Researcher: How does a nanobody grip a site that mixes strand backbone, which needs hydrogen-bond partners, with greasy side chains and a charged glutamate? The target is a DUF2442 domain-containing protein from an unclassified Aequorivita, possibly just one domain of it.

The target sequence is: MTSKIISFEFIKDYEVRISFDDGQKFEIDLAKYLGKGFARELLDKKKFGELYIEPGGGLAWPNGYDICPVFLRNIVDKEKSELST

The starting nanobody, numbered sequentially along the chain, is: QVQLVETGGGLVQAGGSLRLSCAASGRDFRINAMAWFRQAPGTEREFVALILRGGITKYADSVKGRFVISRDNDKNMAYLQMNSLKSEDTAIYYCGAQAAFRSEDGSRPVYKLYWGQGTQVTVSS

The two are predicted to dock like this:
Amino acid sequence: MTSKIISFEFIKDYEVRISFDDGQKFEIDLAKYLGKGFARELLDKKKFGELYIEPGGGLAWPNGYDICPVFLRNIVDKEKSELST
Amino acid sequence: QVQLVETGGGLVQAGGSLRLSCAASGRDFRINAMAWFRQAPGTEREFVALILRGGITKYADSVKGRFVISRDNDKNMAYLQMNSLKSEDTAIYYCGAQAAFRSEDGSRPVYKLYWGQGTQVTVSS
Repeated sequence: MTSKIISFEFIKDYEVRISFDDGQKFEIDLAKYLGKGFARELLDKKKFGELYIEPGGGLAWPNGYDICPVFLRNIVDKEKSELST
Repeated sequence: QVQLVETGGGLVQAGGSLRLSCAASGRDFRINAMAWFRQAPGTEREFVALILRGGITKYADSVKGRFVISRDNDKNMAYLQMNSLKSEDTAIYYCGAQAAFRSEDGSRPVYKLYWGQGTQVTVSS
């Protein structure tokens, strides 16, 4: 079952805390996933800050780049794995 | 923390027009984005239109050219002008908003989704 993002908070630089509709919250560094194609525009902090929750429950920016909620959950799982030891 | 109230729903004949309004109220918030969704009986909720703070709009293919979303940032209002209505436009229309707040310590913006209770639109043939 796909979880949808219902809130997010800017932390620092390109880090955000996202909350899914199942109550789970995660911190994630989005810079690692913005380095390709037209997503590179989003490394400009003003453009990055235009982040919004798109109708399908993922994250998107006005330039057309988006990240679906399933992919975001996978990114978060990878981030958690890298912080665990 | 933010309440959304839809108005303007009702009964209209096919080919007619309606204008929906959505008012956001609350304390210490800004609206980042406002949207309309709709749901007919026995179907999943469907995206209709979105307007961002900067004025960029997006529409579902089924309503392009007939519906126009707009917003009044000073009043925290969004509007959906619905023209050339068809029977398949019959649904409950929900307003959604992404409101921005400051975190408790005031240092970071926090964005949250809010939904209204919906308003019925019925298009008779």

Modeller: All structures and binding effects here are computed, and none is an experimental finding. The binder's CDR3 runs along a target strand, with P109, Y111 and L113 making backbone hydrogen bonds to target F10, F8 and I6. Nearby, binder R108 forms a salt bridge with target E9. CDR2 and the framework cover a second patch, target Y52, P55 and P62. Each mutant is compared with the parent, the best design so far.

Researcher: How is the favourability of binding affected by Y111->I + K112->E?

Modeller: It is predicted to go up. In CDR3, I111 keeps the tyrosine's backbone bond to target F8 and its packing against F8 and F10, while E112 touches target S7 as the lysine does. Binder K58 loses its hydrogen bond to target Y52. Isoleucine generally suits strands, but the contacts don't explain the gain or assign it to either mutation. This becomes the parent.

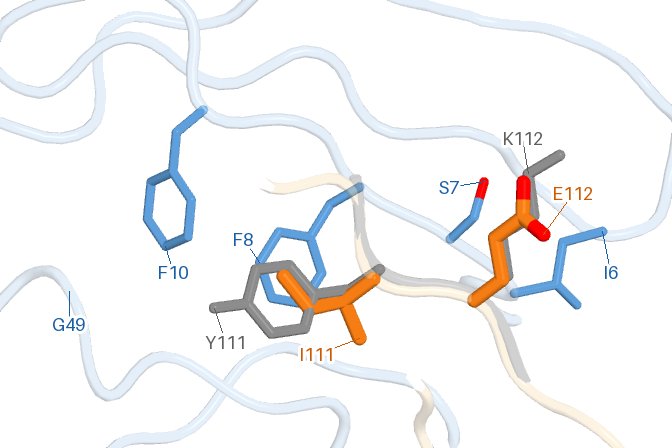
Y111->I + K112->E near target S7, F8 and F10, with old side chains gray, new ones orange and target residues blue. Dashes in these pictures mark polar contacts in a single prediction; the text counts only contacts that most of the models share.

Researcher: What happens to binding in the I56->P + R108->N mutant?

Modeller: It likely stays put, so the parent stands. In CDR2, proline gives up I56's contact with target P62. R108 lies against target E9, F10 and I11, whereas asparagine touches F10 and hydrogen-bonds to the backbone of F10 and I11. Those bonds may make up for the lost packing.

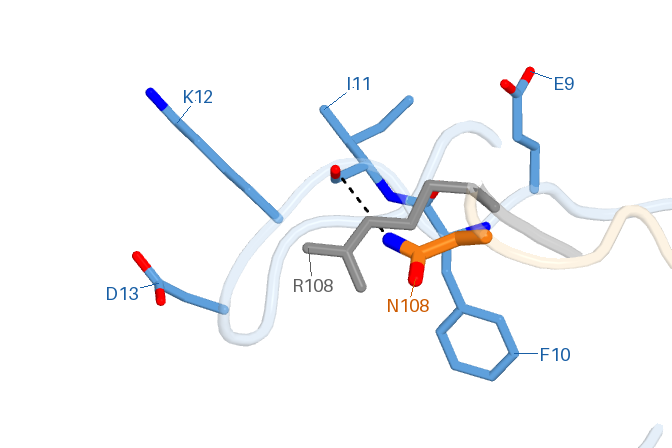
R108->N beside target E9, F10 and I11.

Researcher: What happens if we go with L52->N + I56->V?

Modeller: Predicted binding gets much weaker, and the mutant has no reliable placement on the target. In the parent, binder L52 rests on target Y52 and P62, and I56 on P62. Since the previous mutant tolerates losing the contact at 56, I suspect the polar asparagine, a poor partner for those rings.

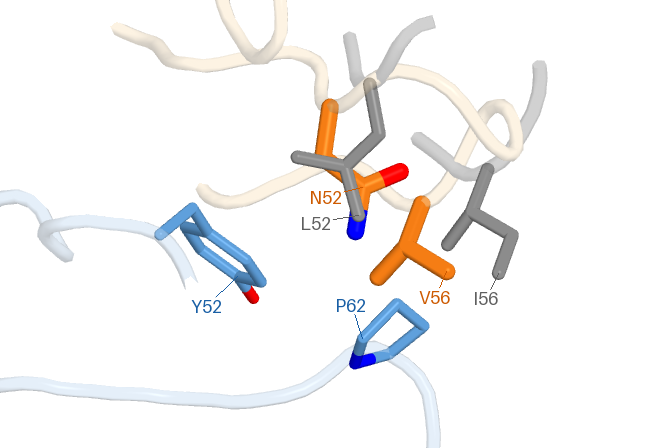
L52->N + I56->V beside target Y52 and P62.

Researcher: Does P109->T + I111->F strengthen binding?

Modeller: No, it is predicted to weaken it. Threonine only grazes the target strand, losing proline's backbone bond and packing with F10, while F111 keeps the isoleucine's contacts. Binder R108 also leaves target F10. Binder N32 gains a bond to the backbone of target L51, and binder Q98 meets target Y52, but apparently these don't offset the looser strand pairing.

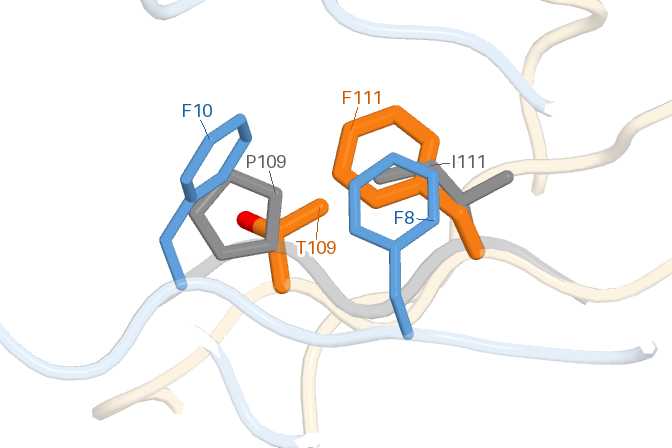
P109->T + I111->F beside target F8 and F10.

Researcher: Does L50->S + L113->V tend to improve or spoil binding?

Modeller: It tends to spoil it badly in the prediction, leaving no trustworthy pose. The parent's L50, in CDR2, covers target Y52 and P55, and its L113 packs on target I6 and pairs with that backbone. Both mutations remove hydrophobic surface, so either could be responsible.

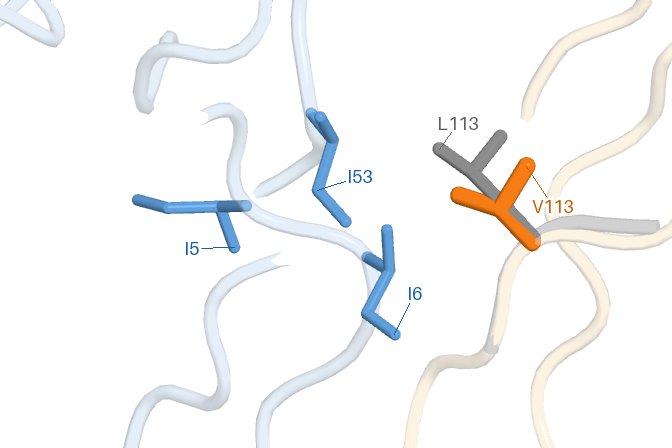
L113->V near target I5, I6 and I53.

Researcher: How is binding affected by S103->Q + I111->P?

Modeller: It is predicted to drop sharply, with no dependable pose. Binder S103, in CDR3, hardly reaches target E9, whereas I111 pairs with the backbone of target F8. Proline has no amide hydrogen to donate and bends strands, which makes it the likelier cause.

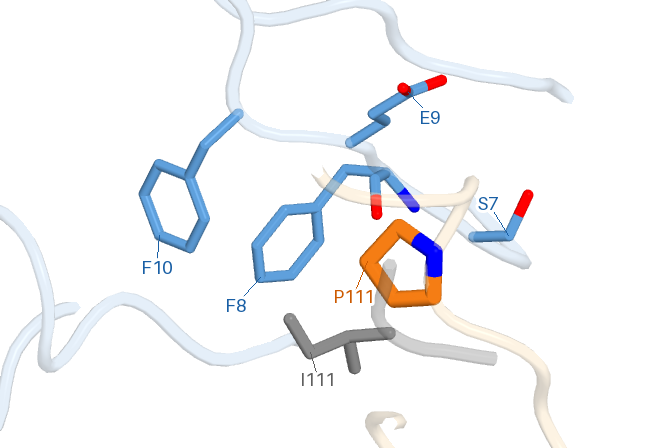
I111->P laid onto the parent's pose, beside target S7, F8, E9 and F10.

Researcher: What happens to binding in the L50->N + R108->S mutant?

Modeller: It likely falls a long way. N50 only brushes target Y52 and P55, which leucine packs against. S108 touches target F10 and bonds to its backbone, but lacks arginine's contacts with E9 and I11. Both patches lose contact, so the cost may be shared.

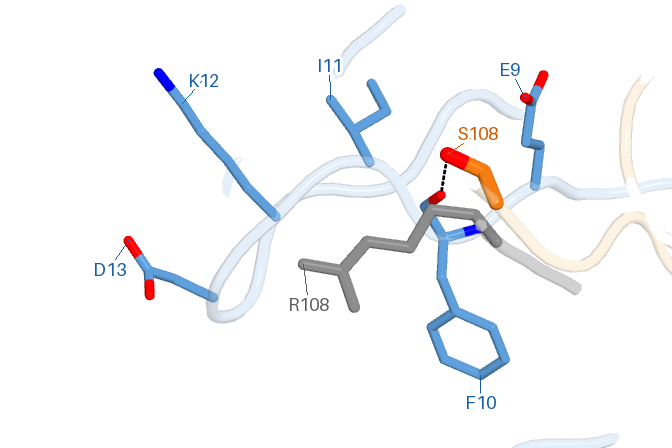
R108->S beside target E9, F10 and I11.

Researcher: What if we go with Q98->E + R108->H?

Modeller: Predicted binding gets much weaker. In CDR3, E98 keeps glutamine's packing and hydrogen bond with target I53, and also touches target Y52. H108 hydrogen-bonds to target E9 and the F10 backbone but loses I11. The contacts don't explain so large a drop, though partly burying a new charge at 98 could be costly.

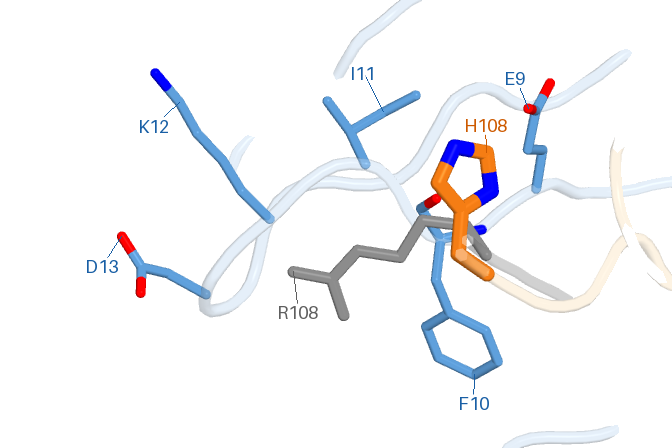
R108->H beside target E9, F10 and I11.

Researcher: Does P109->L strengthen binding?

Modeller: Yes, it is predicted to, and this becomes the parent. Leucine keeps proline's backbone bond and packing with target F10, while binder R108 stops touching that residue. A flexible aliphatic side chain may fit the phenyl ring better. As a lone mutation, it earns the credit itself.

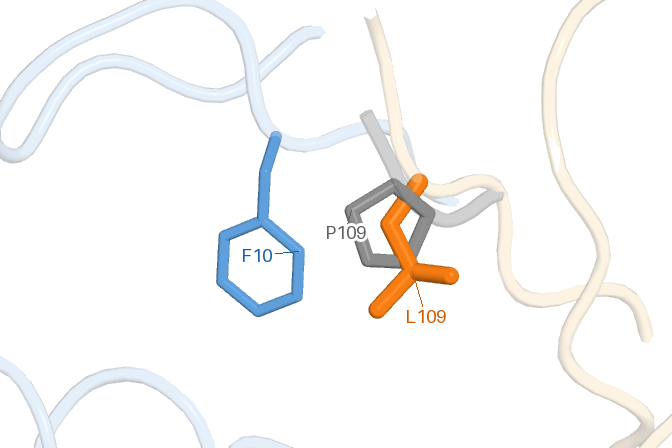
P109->L beside target F10.

Researcher: Does R108->V tend to improve or spoil binding?

Modeller: It tends to spoil it in the model. Valine still touches target E9, but loses arginine's salt bridge to it and the packing on I11. A short, nonpolar side chain apparently offers too little reach and no hydrogen bonding to compensate.

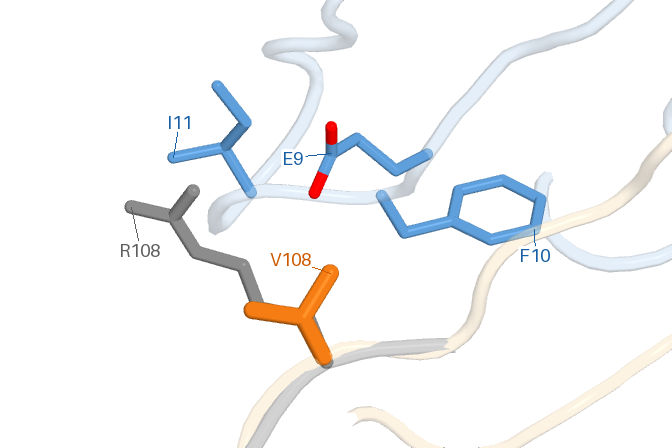
R108->V beside target E9, F10 and I11.

Researcher: How is the favourability of binding affected by I56->T?

Modeller: It is predicted to be essentially unaffected, and the parent stays. Isoleucine rests against target P62 and threonine scarcely meets it, which suggests this contact contributes little.

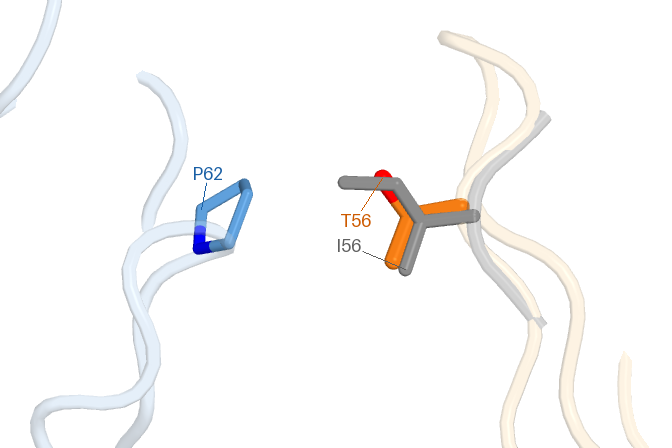
I56->T beside target P62.

Researcher: What happens to binding in the V110->S + E112->H mutant?

Modeller: It likely goes up, making this the new parent. The partners are unchanged, target E9 for position 110 and target S7 for 112. Serine may suit a carboxylate neighbour better than valine does, and histidine removes a negative charge near an acidic residue. The contacts don't settle which matters.

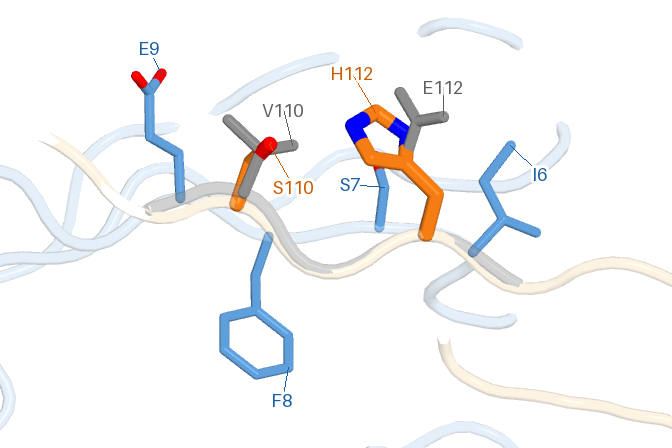
V110->S + E112->H beside target S7 and E9.

Researcher: What happens if we go with L52->E + I111->F?

Modeller: Predicted binding gets far weaker, and no pose is convincing. Glutamate puts a charge where leucine covers target Y52 and P62. The parent's I111 sits on target F8 and F10, contacts that phenylalanine keeps in an earlier mutant. That points towards position 52, without isolating it.

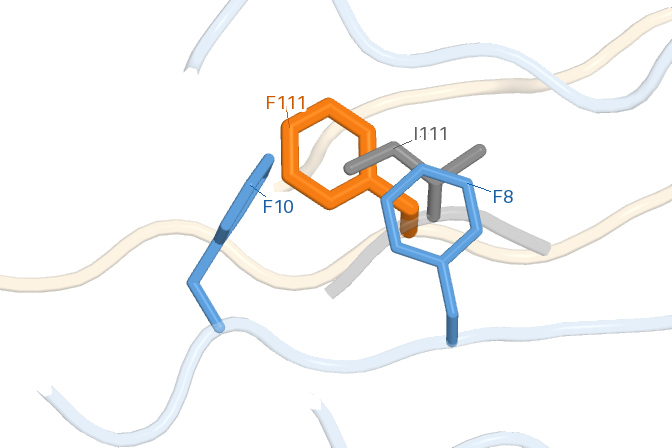
I111->F laid onto the parent's pose, beside target F8 and F10.

Researcher: Does R108->V + S110->L strengthen binding?

Modeller: No, predicted binding gets weaker. V108 touches target E9 and F10 but loses arginine's contact with I11, and L110 lies against E9 as serine does. R108->V is unfavourable alone in an earlier parent, so it may account for this, and leucine doesn't rescue it.

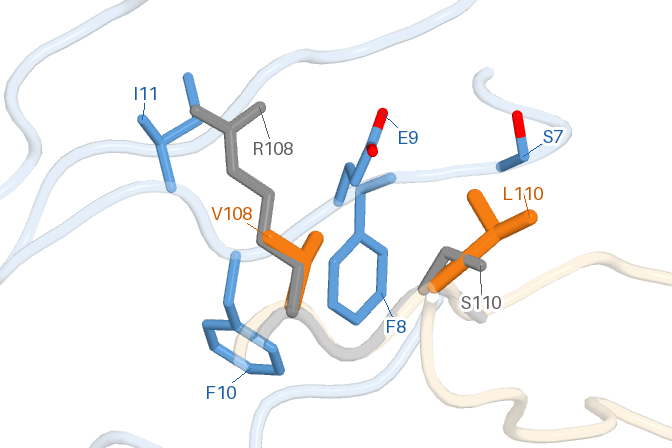
R108->V + S110->L beside target E9, F10 and I11.

Researcher: Does L50->F + I56->L tend to improve or spoil binding?

Modeller: It seems to do neither in the prediction, so the parent is kept. F50 covers target Y52 and P55 as leucine does. L56 has no lasting hold on target P62, and binder K58 regains its hydrogen bond to target Y52. Position 50 appears to have room for a larger hydrophobic group.

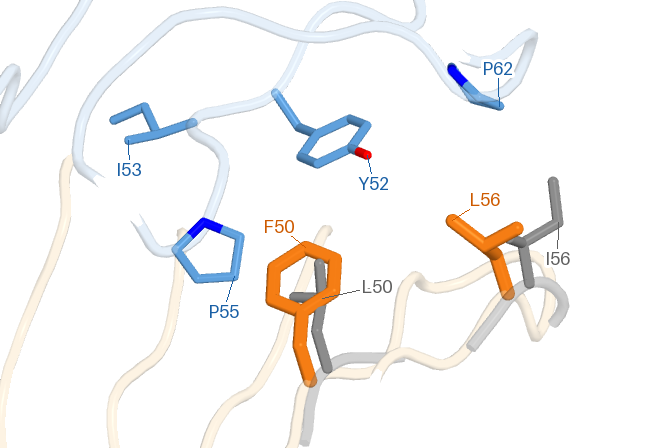
L50->F + I56->L near target Y52, P55 and P62.

Researcher: How is binding affected by L50->F + I111->P?

Modeller: It is predicted to fall steeply, and the binder cannot be placed with confidence. Phenylalanine at 50, facing target Y52 and P55, is tolerated in the previous mutant. Suspicion therefore falls again on proline disrupting the backbone pairing between position 111 and target F8.

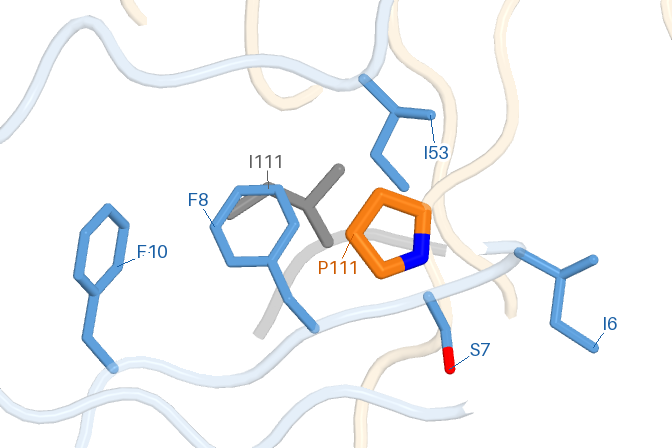
I111->P near target I6, F8 and F10.

Researcher: What happens to binding in the L109->F + S110->E mutant?

Modeller: It likely goes down a great deal. F109 keeps the backbone bond to target F10 but loses leucine's packing there, and binder R108 picks up contact with F10. E110 lies against target E9 as serine does, now bringing two negative charges together. Repulsion and poorer packing could both contribute.

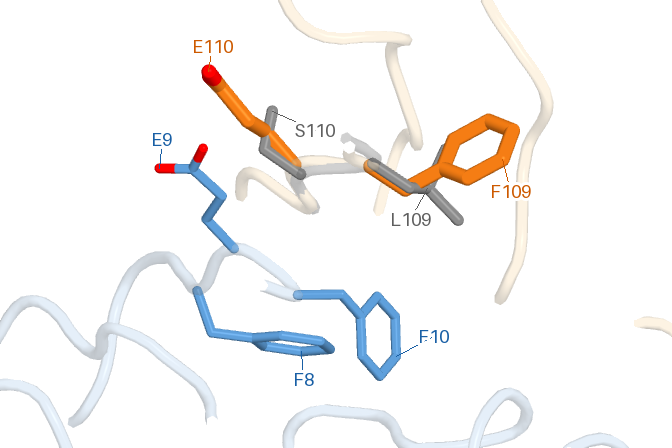
L109->F + S110->E beside target F8, E9 and F10.

Researcher: What if we go with L50->F + R108->K?

Modeller: Predicted binding gets weaker. F50 retains the contacts with target Y52 and P55. Lysine touches target E9 but, unlike arginine, misses I11. Since F50 is tolerated elsewhere, positive charge alone seems insufficient at 108.

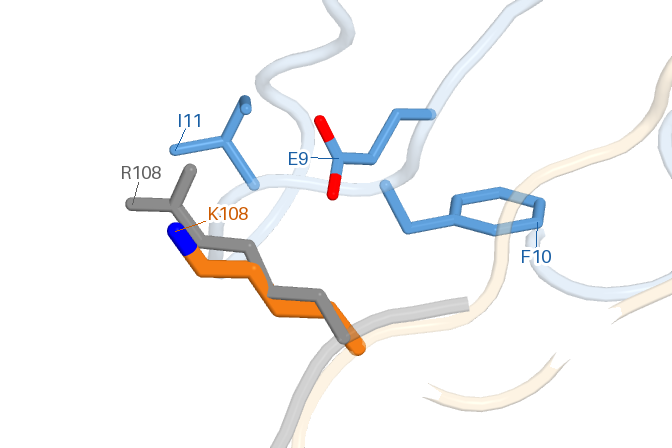
R108->K beside target E9, F10 and I11.

Researcher: Does R108->H + S110->V strengthen binding?

Modeller: No, it is predicted to weaken it. H108 hydrogen-bonds to target E9 and touches F10 but loses I11, and binder L109 no longer packs on F10. V110 meets E9 as serine does. The lost packing may outweigh the new bond, though the return to valine could also count.

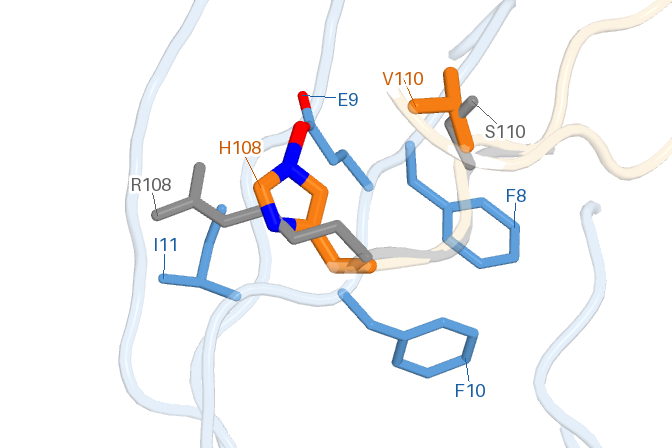
R108->H + S110->V beside target E9, F10 and I11.

Researcher: Which design comes out best overall?

Modeller: The one carrying P109->L + V110->S + Y111->I + K112->H relative to the start, all in CDR3. It is predicted to bind far better than the starting nanobody, and its modelled interface is confident.

Its sequence is: QVQLVETGGGLVQAGGSLRLSCAASGRDFRINAMAWFRQAPGTEREFVALILRGGITKYADSVKGRFVISRDNDKNMAYLQMNSLKSEDTAIYYCGAQAAFRSEDGSRLSIHLYWGQGTQVTVSS

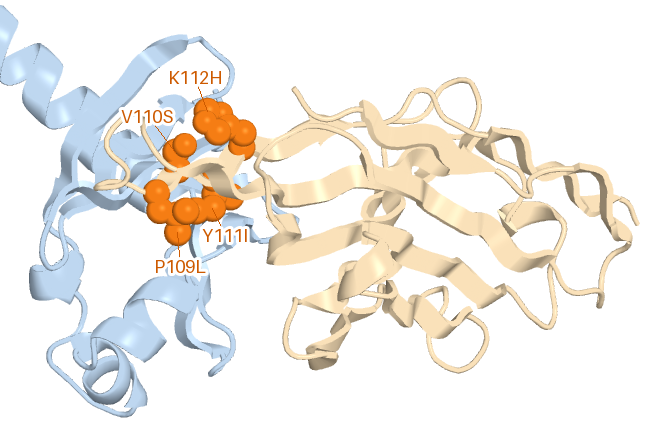
The whole final complex, with the target pale blue, the binder pale orange and side chains that differ from the start as orange spheres.

Researcher: So what does this target want from a binder?

Modeller: The predictions favour a CDR3 that pairs with the target strand, through backbone bonds from binder 109, 111 and 113 to target F10, F8 and I6. Those positions do well with aliphatic side chains: leucine, isoleucine and leucine. Between them, the preferred combination is serine at 110, facing target E9, and histidine at 112, facing target S7. Arginine is the best-supported choice at 108, perhaps because it reaches target I11. Asparagine, the only replacement in a mutant that holds level, is also the only one that reaches I11.

On the second patch, the predictions favour hydrophobic cover for target Y52, P55 and P62, with leucine or phenylalanine at binder 50 and leucine at 52. Framework F37 and F47 also rest on target P55, and binder Q98 bonds to the backbone of target I53. Position 56 is forgiving.

They argue against proline at 111, polar or charged residues at 50 and 52, and glutamate at 98 or 110. These warnings all come from paired mutations, so the blame on any one residue is an inference.